Q: The target is an HAD-IA family hydrolase from Actinomycetes.

Target sequence: MEFEADAALFDVNGTLLRFGRALPGAVDLVSALPKHRWAIVTTALAAGTSPRLAAQGFPLPDVVIGGEDVTVGKPDPEGYLLAASRLGVDPARCVVFEDTVRGVSAGRAAGATVVAIATTRPAAQLSRADAVVDSLTGIRIEVTLAGSLLVRTSP

Starting binder: GFDLNLNVGTEPEFYDQLDLLEDYFYRNVDKLAISEDPTDEKYIKILKEFISDYEELKEAYEAAQ

The predicted pose of the binder on its target:
């Protein structure tokens, strides 16, 4: 699957980290992104999540949405909508990376393209996503000359 | 160990709640100001207990299916 987006929005636990450690391909994937073209959306606290990611070698995006920033958690799209708003992008022009059914539902309800990572459950349970991959190593994101993101997924 | 509180229902609800436990574990680590130094014996102990409880709940649910 190949498409353009204006920003990439990432879940953390099960998507970028698992039990405090970086998942394969996660650091490389986000390190290629300008800090204003991606964000984090997590149910955990944003204040604790940023140091946790930095300890694993992640760069930090400009926007980190934690559980303290929203009224309603996933599957409600509030967190992803807030992230898109703070990045100044249309949520319909965002790609969401998630590993859970409720996270996929949140991204879809926001109107984003959703790529699911089959980290914690069988890919068949994530079929509501626009694409499902086994790990972030199957994802490529390039910044175009126009400054958008070209996203490619390999099943 | 760390107190896991799941609202067990249908299969999608169980897995969604199971995966939220990692988020809530780190939310509690943050609220209790626990050092996340990978060499800190207190942090290592509570993380290992959480992983064990998490896997035990998952295995018990899957065995009951």
């Amino acid at each position: 699957m190949e498409f353009e987006a204006d920003a990439a929005l990432f879940d953390v636990n099960g998507t970028l980290l698992r039990f405090g450690r970086a998942l394969p391909g996660a650091v490389d994937l986000v390190s290629a992104l300008p800090k204003h073209r991606w964000a984090i959306v997590t149910t955990a606290l944003a204040a604790g999540t940023s140091p946790r990611l930095a300890a694993q070698g992640f760069p930090l995006p400009d926007v980190v949405i934690g559980g303290e920033d929203v009224t309603v958690g996933k599957p409600d799209p509030e967190g992803y909508l807030l992230a898109a708003s703070r990045l100044g992008v249309d949520p319909a022009r965002c790609v969401v990376f998630e590993d859970t059914v409720r996270g996929v539902s949140a991204g879809r309800a926001a109107g984003a393209t959703v790529v699911a990572i089959a980290t914690t459950r069988p890919a068949a349970q994530l079929s509501r996503a626009d694409a499902v991959v086994d790990s972030l190593t199957g994802i490529r994101i390039e910044v175009t000359l126009a400054g958008s993101l070209l996203v490619r997924t390999s099943p | 160990g760390f107190d896991l509180n799941l609202n067990v229902g249908t299969e999608p609800e169980f897995y969604d709640q199971l995966d939220l436990l990692e988020d809530y574990f780190y939310r509690n680590v943050d609220k209790l100001a626990i050092s996340e130094d990978p060499t800190d014996e207190k942090y290592i102990k509570i993380l290992k207990e959480f992983i064990s409880d998490y896997e035990e709940l998952k295995e018990a649910y899957e065995a009951a299916q």

A: Every structure and every effect on binding discussed here is computed rather than measured.

Q: The first variant is Y26→E, in the binder's first helix, where the tyrosine rests against target R52. With that as the only difference, is binding predicted to stay the same?

A: No, it is predicted to decrease, and the binder has no reliable placement. Glutamate could pair with arginine, but apparently that does not replace the ring's broad surface.

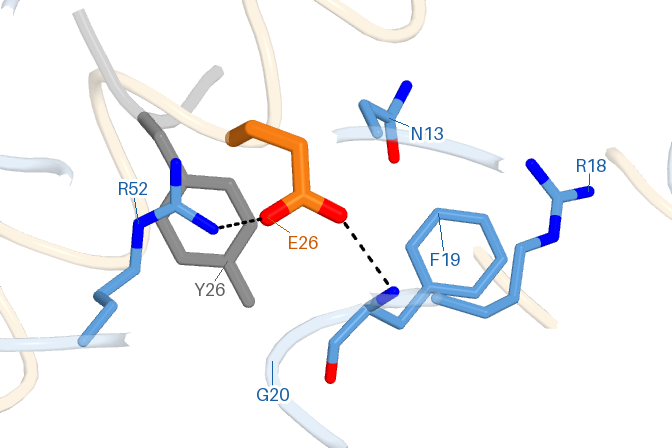
Y26→E near target F19 and R52, with the old side chain gray, the new one orange and target residues blue. In every panel, a dashed line is a polar contact in that particular model; the text counts only contacts that most of the models share.

Q: D30→E changes a first-helix aspartate that lies against target L45 and G48 and forms a salt bridge with R52. Does it sacrifice binding strength?

A: Yes, predicted strength falls, and the pose becomes uncertain. The charge is unchanged, so the extra length may fit poorly this close to the target.

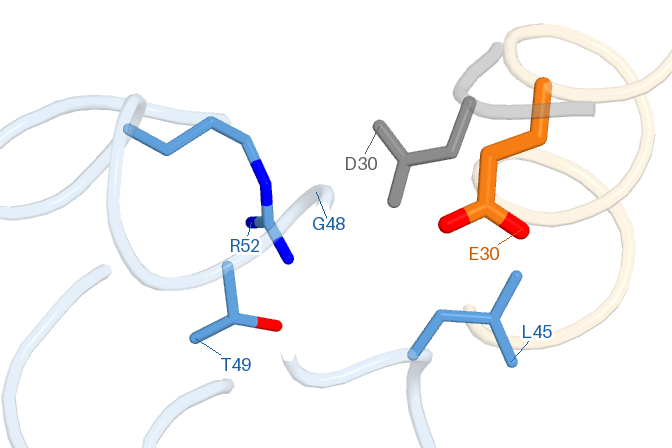
D30→E beside target L45, G48, T49 and R52.

Q: Take D19→E + D40→I. D19, in the first helix, touches target T100 and pairs with R121; D40, in the second, has no steady target contact. Which way would binding move?

A: Downward, by prediction. No dependable pose emerges, and the two mutations' effects cannot be separated.

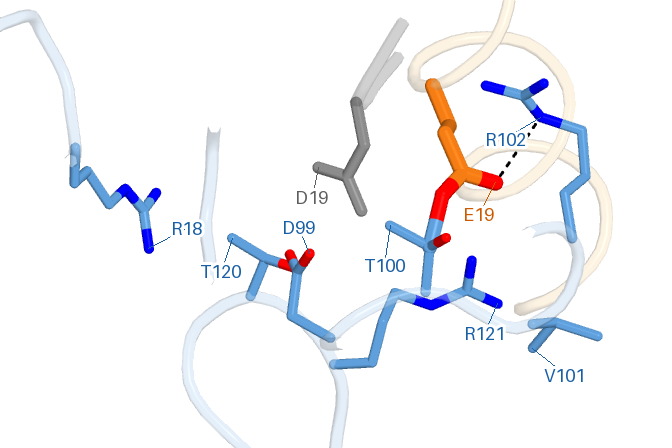
D19→E near target T100, R102 and R121.

Q: Y26→L replaces the ring that leans on target R52. Could it give a tighter hold?

A: No, the expected hold is looser, with no settled pose. Since leucine and glutamate both fall short, the position probably needs a large aromatic side chain.

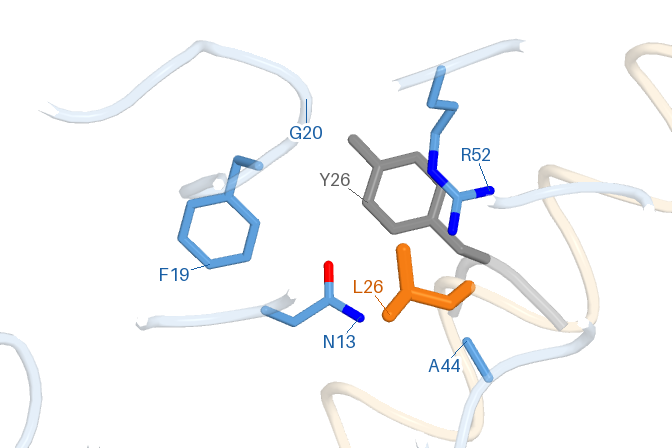
Y26→L near target N13, F19 and R52.

Q: D19→T alters the aspartate beside target T100 and R121. Does it damage the interface?

A: Yes, modelled binding suffers and the placement is unclear. Neutral threonine cannot form the salt bridge, a likely cause.

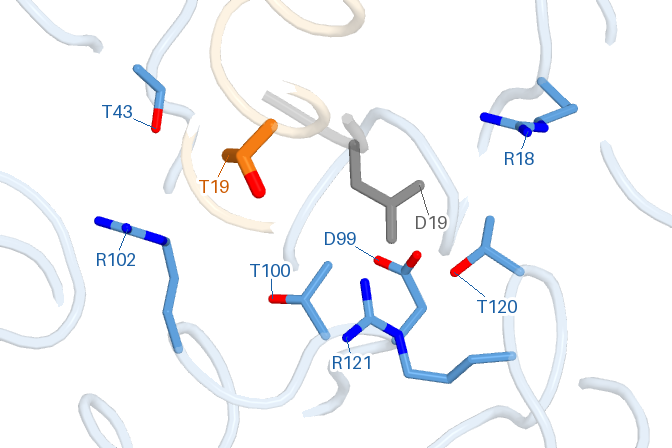
D19→T near target T100 and R121, with the variant laid onto the parent's pose.

Q: Next is R27→T + D30→W. R27, in the first helix, hydrogen-bonds to the backbone of target T43, and D30 meets target L45, G48 and R52. Would binding stay the same?

A: No, the prediction drops, without a trustworthy pose. Threonine has less reach and tryptophan brings bulk without charge; either could be responsible.

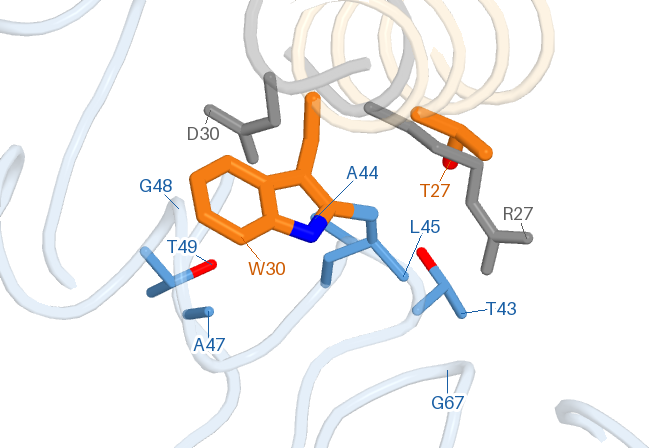
R27→T + D30→W near target T43, L45, G48 and T49.

Q: In E22→Y + D30→I, first-helix E22 pairs with target R18, and D30 with target R52. Is strength sacrificed?

A: Yes, computed strength declines, and the binder finds no clear position. Two acids that faced arginines are removed together, which plausibly costs attraction, though neither can be singled out.

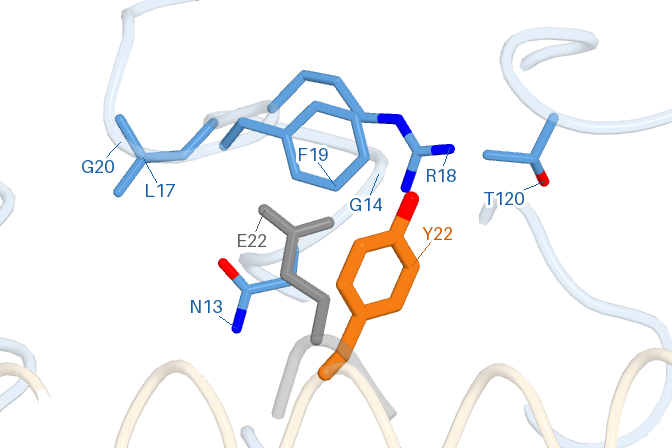
E22→Y near target R18 and F19, with the variant laid onto the parent's pose.

Q: Consider D19→N + E55→R. D19 pairs with target R121, while second-helix E55 has no lasting target contact. Where would binding go?

A: Most likely down, and the predicted pose is unreliable. Both mutations make the binder less negative, which may suit this arginine-rich site poorly. The starting design remains the parent.

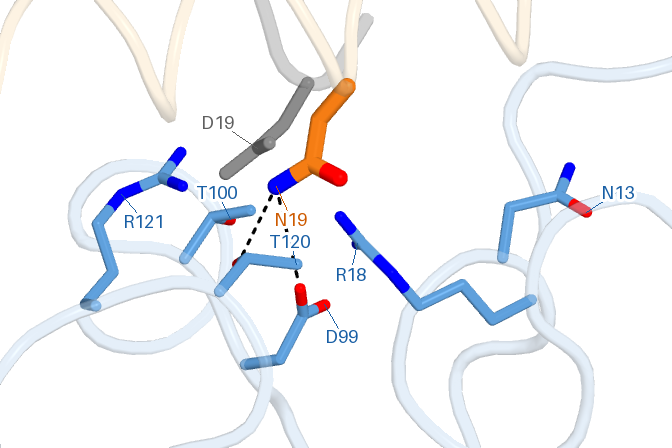
D19→N near target T100, T120 and R121.

Q: D37→G is in the loop between the binder's helices, where the aspartate makes no steady target contact. Could it tighten the hold?

A: Yes, the predicted hold is far tighter, and this variant becomes the parent. G37 makes no steady contact either, but the pose shifts. Binder D16 gains a salt bridge with target R102, D19 hydrogen-bonds to that arginine's backbone, and D30 hydrogen-bonds to target T49. The bridges from binder E22 to target R18 and binder E36 to target R52 are lost. Glycine's flexibility may let the helices settle differently.

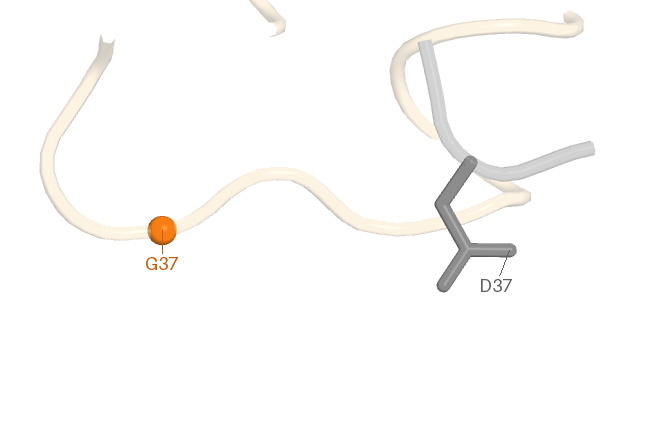
D37→G, with the old binder laid onto the new pose and no target residue close enough to draw.

Q: Now D19→E on this parent, where D19 touches target T100 and R102, bonds to R102's backbone and pairs with R121. Does it harm the interface?

A: Yes, predicted binding suffers badly, and no convincing pose remains. In this setting, a longer side chain may upset that network.

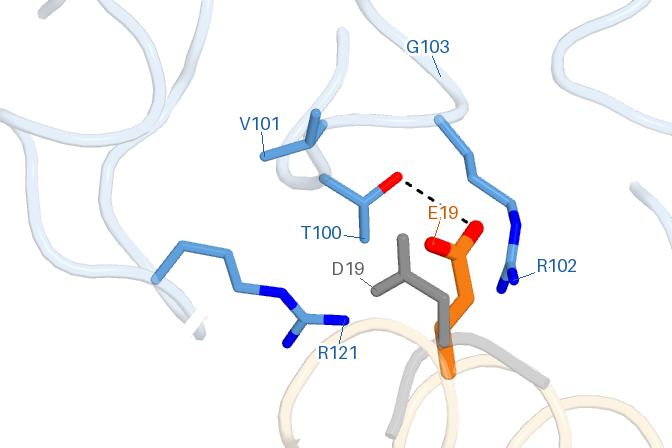
D19→E among target T100, V101, R102 and R121.

Q: A33→I sits late in the first helix, where alanine has no steady target contact. Would binding be unchanged?

A: No, it is predicted to increase, and the mutation is carried forward. I33 packs against target G48 and R52, and binder I34 now meets target L45 and G48. Binder D23 stops packing against target T43. The larger nonpolar side chain probably covers surface that alanine could not reach.

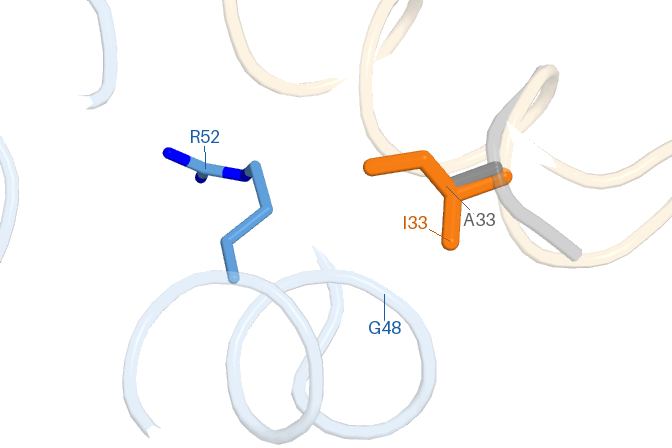
A33→I beside target G48 and R52.

Q: L47→G changes a second-helix leucine with no steady target contact. Does it cost strength?

A: Yes, a great deal in the prediction. G47 makes no steady contact, yet the binder rearranges around target R102: D19 and D23 pair with it, while D16 and L20 let go. D19 also leaves target T100. Glycine may destabilize the helix and remove support from the binding face.

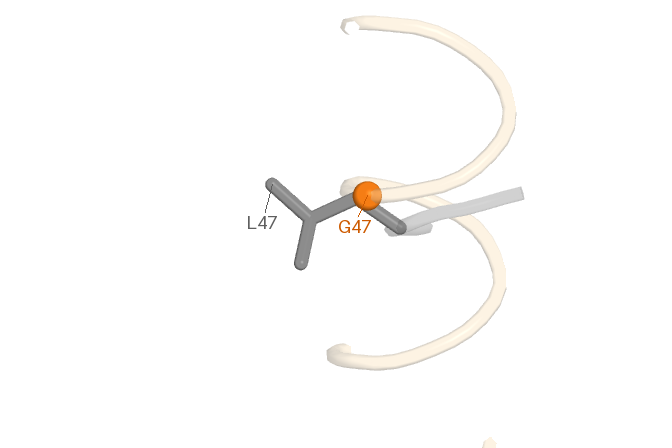
L47→G, with no target residue near enough to draw.

Q: Suppose the parent, now carrying I33, acquires D19→E. The aspartate still engages target T100, R102 and R121. Which way does binding move?

A: Sharply downward, as modelled, with no credible pose. I33 evidently does not help this parent accommodate the longer acid.

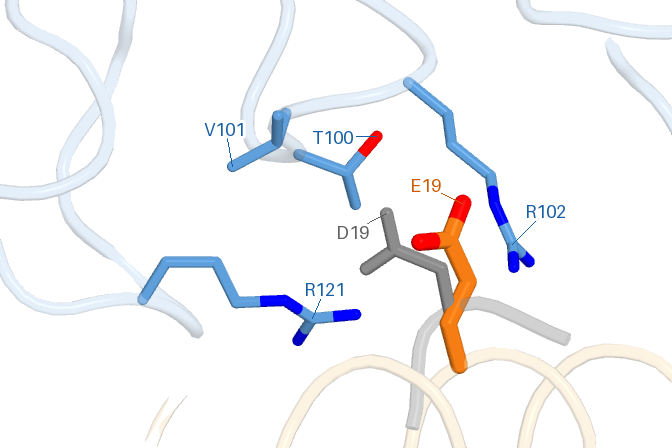
D19→E near target T100, V101, R102 and R121.

Q: Y15→N replaces a first-helix ring lying against target R121, P122 and Q125. Could the hold get tighter?

A: No, it is expected to loosen. N15 hydrogen-bonds to target Q125 but loses the packing, and binder contacts around target R102 reshuffle. A small polar group seems a poor substitute for a ring covering proline and arginine.

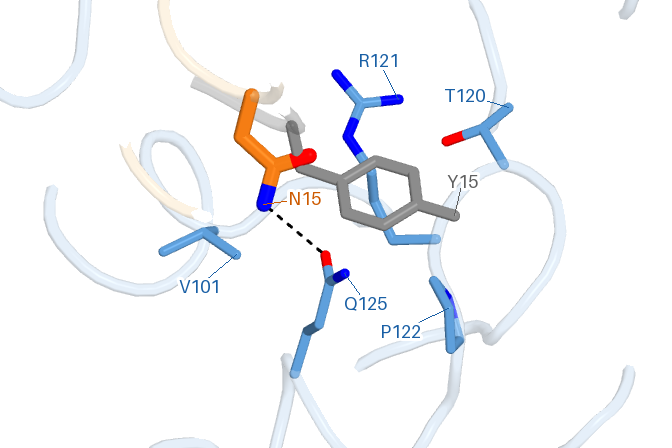
Y15→N near target R121, P122 and Q125.

Q: R27→H changes the arginine bonded to the backbone of target T43. Is the interface damaged?

A: Yes, computed binding weakens. H27 rests on target L45 instead, and binder Y43 gains a hydrogen bond to the backbone of target F19. Contacts at target R102 reshuffle here too. Histidine is probably too short to keep arginine's bond.

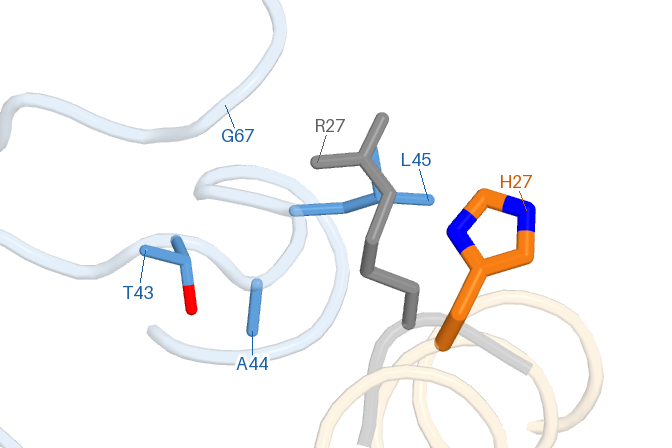
R27→H near target T43, A44 and L45.

Q: What about D19→T in the current parent, with D19 bound to target T100, R102 and R121? Would binding stay level?

A: No, it is predicted to fall steeply, leaving the pose unresolved. As before, losing the negative charge beside target arginines is the likely problem.

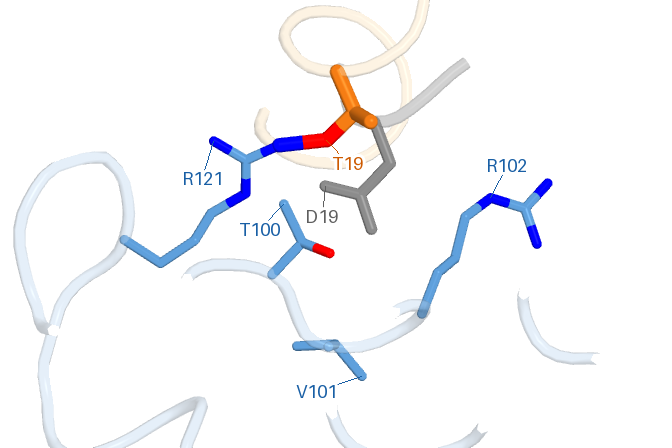
D19→T among target T100, V101, R102 and R121.

Q: D19→E + V29→I combines a change at that same aspartate with one at a first-helix valine that only grazes target R52. Is strength sacrificed?

A: Yes, heavily in the prediction, and no firm pose appears. D19→E alone does much the same, so this says little about I29.

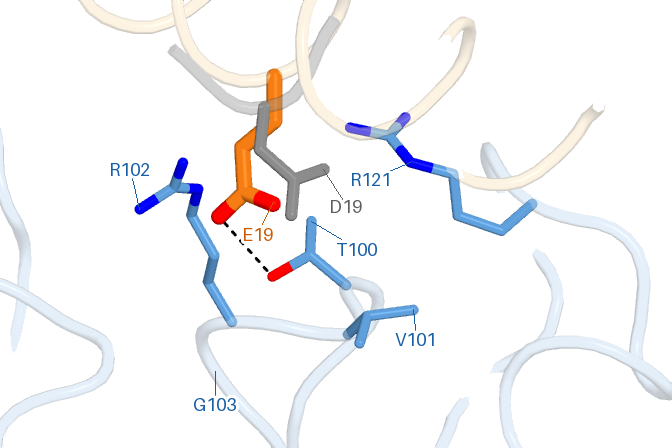
D19→E near target T100, R102, G103 and R121.

Q: D19→W + R27→Y replaces the acid at target R102 and R121 and the arginine at target T43's backbone. Where does binding head?

A: Far downward, by prediction, with the placement in doubt. Bulky rings probably cannot reproduce those polar contacts, although their separate effects are unknown.

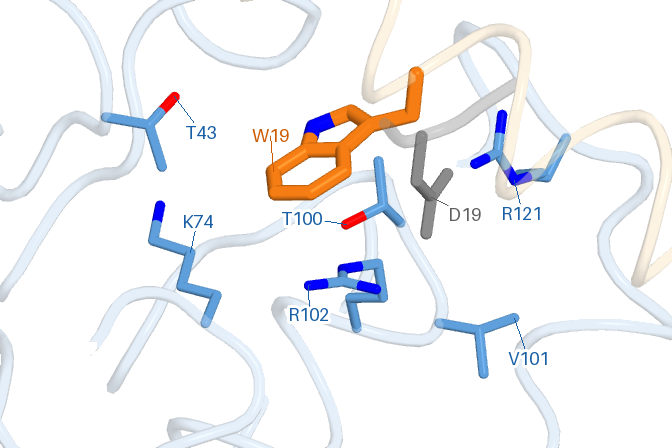
D19→W near target T100, R102 and R121.

Q: Take D19→E + K31→A. D19 engages target T100, R102 and R121, and first-helix K31 lies against target L45. Could this give a tighter hold?

A: Yes, the modelled hold is tighter, and both mutations are kept. E19 touches target T100, hydrogen-bonds to V101's backbone and forms salt bridges with both R102 and R121. A31 only brushes target L45. Binder D16 switches from target R102 to R121, which binder L18 and E22 release. Binder P12 and Y15 gain contacts with target Q125 and T120, respectively.

D19→E alone is predicted to hurt this parent, so glutamate appears to depend on K31→A. Trimming the lysine may let the helix reseat, but the contacts do not establish that, and K31→A is never tested alone.

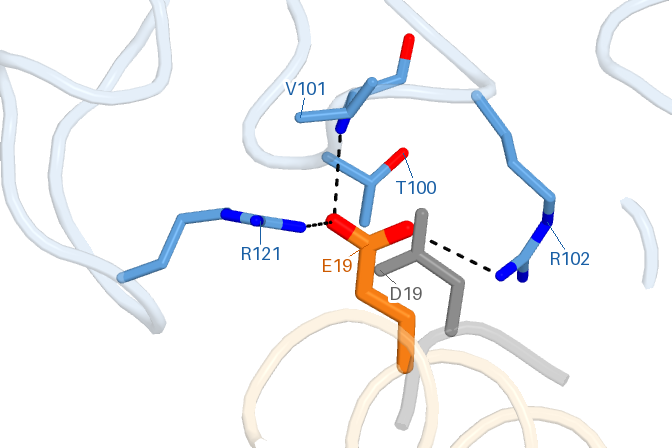
D19→E beside target T100, V101, R102 and R121.

Q: Which design is best overall?

A: That last variant, carrying D19→E + K31→A + A33→I + D37→G. Its predicted binding is far better than the starting design's, and its interface is modelled with confidence.

Final binder: GFDLNLNVGTEPEFYDQLELLEDYFYRNVDALIISEGPTDEKYIKILKEFISDYEELKEAYEAAQ

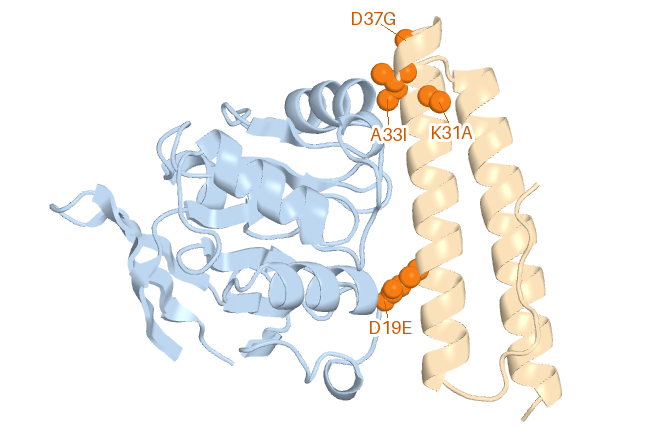
The final complex, with the target pale blue, the binder pale orange and side chains that differ from the start as orange spheres.

Q: What does this target want from a binder?

A: The predictions favor one long helix that brings acids to the target's arginines, with rings and nonpolar groups in between. Binder position 19 wants a negative charge near target R102 and R121: aspartate, or glutamate when accompanied by A31. Position 30 favors aspartate, which meets target L45, G48, T49 and R52. Binder D16 and E22 add salt bridges to target R121 and R18, though their individual value is untested.

Tyrosine is favored at binder position 15, over target T120, R121 and P122, and at 26, which ends up against target N13 and F19. Binder F25 and F50 also cover that phenylalanine. Binder R27 reaches the backbone of target T43, and I33 and I34 supply nonpolar packing around target G48.

Away from the interface, the predictions favor glycine at loop position 37 but not in place of helical L47. They argue against neutralizing position 19, lengthening D30, shrinking either tyrosine or shortening R27.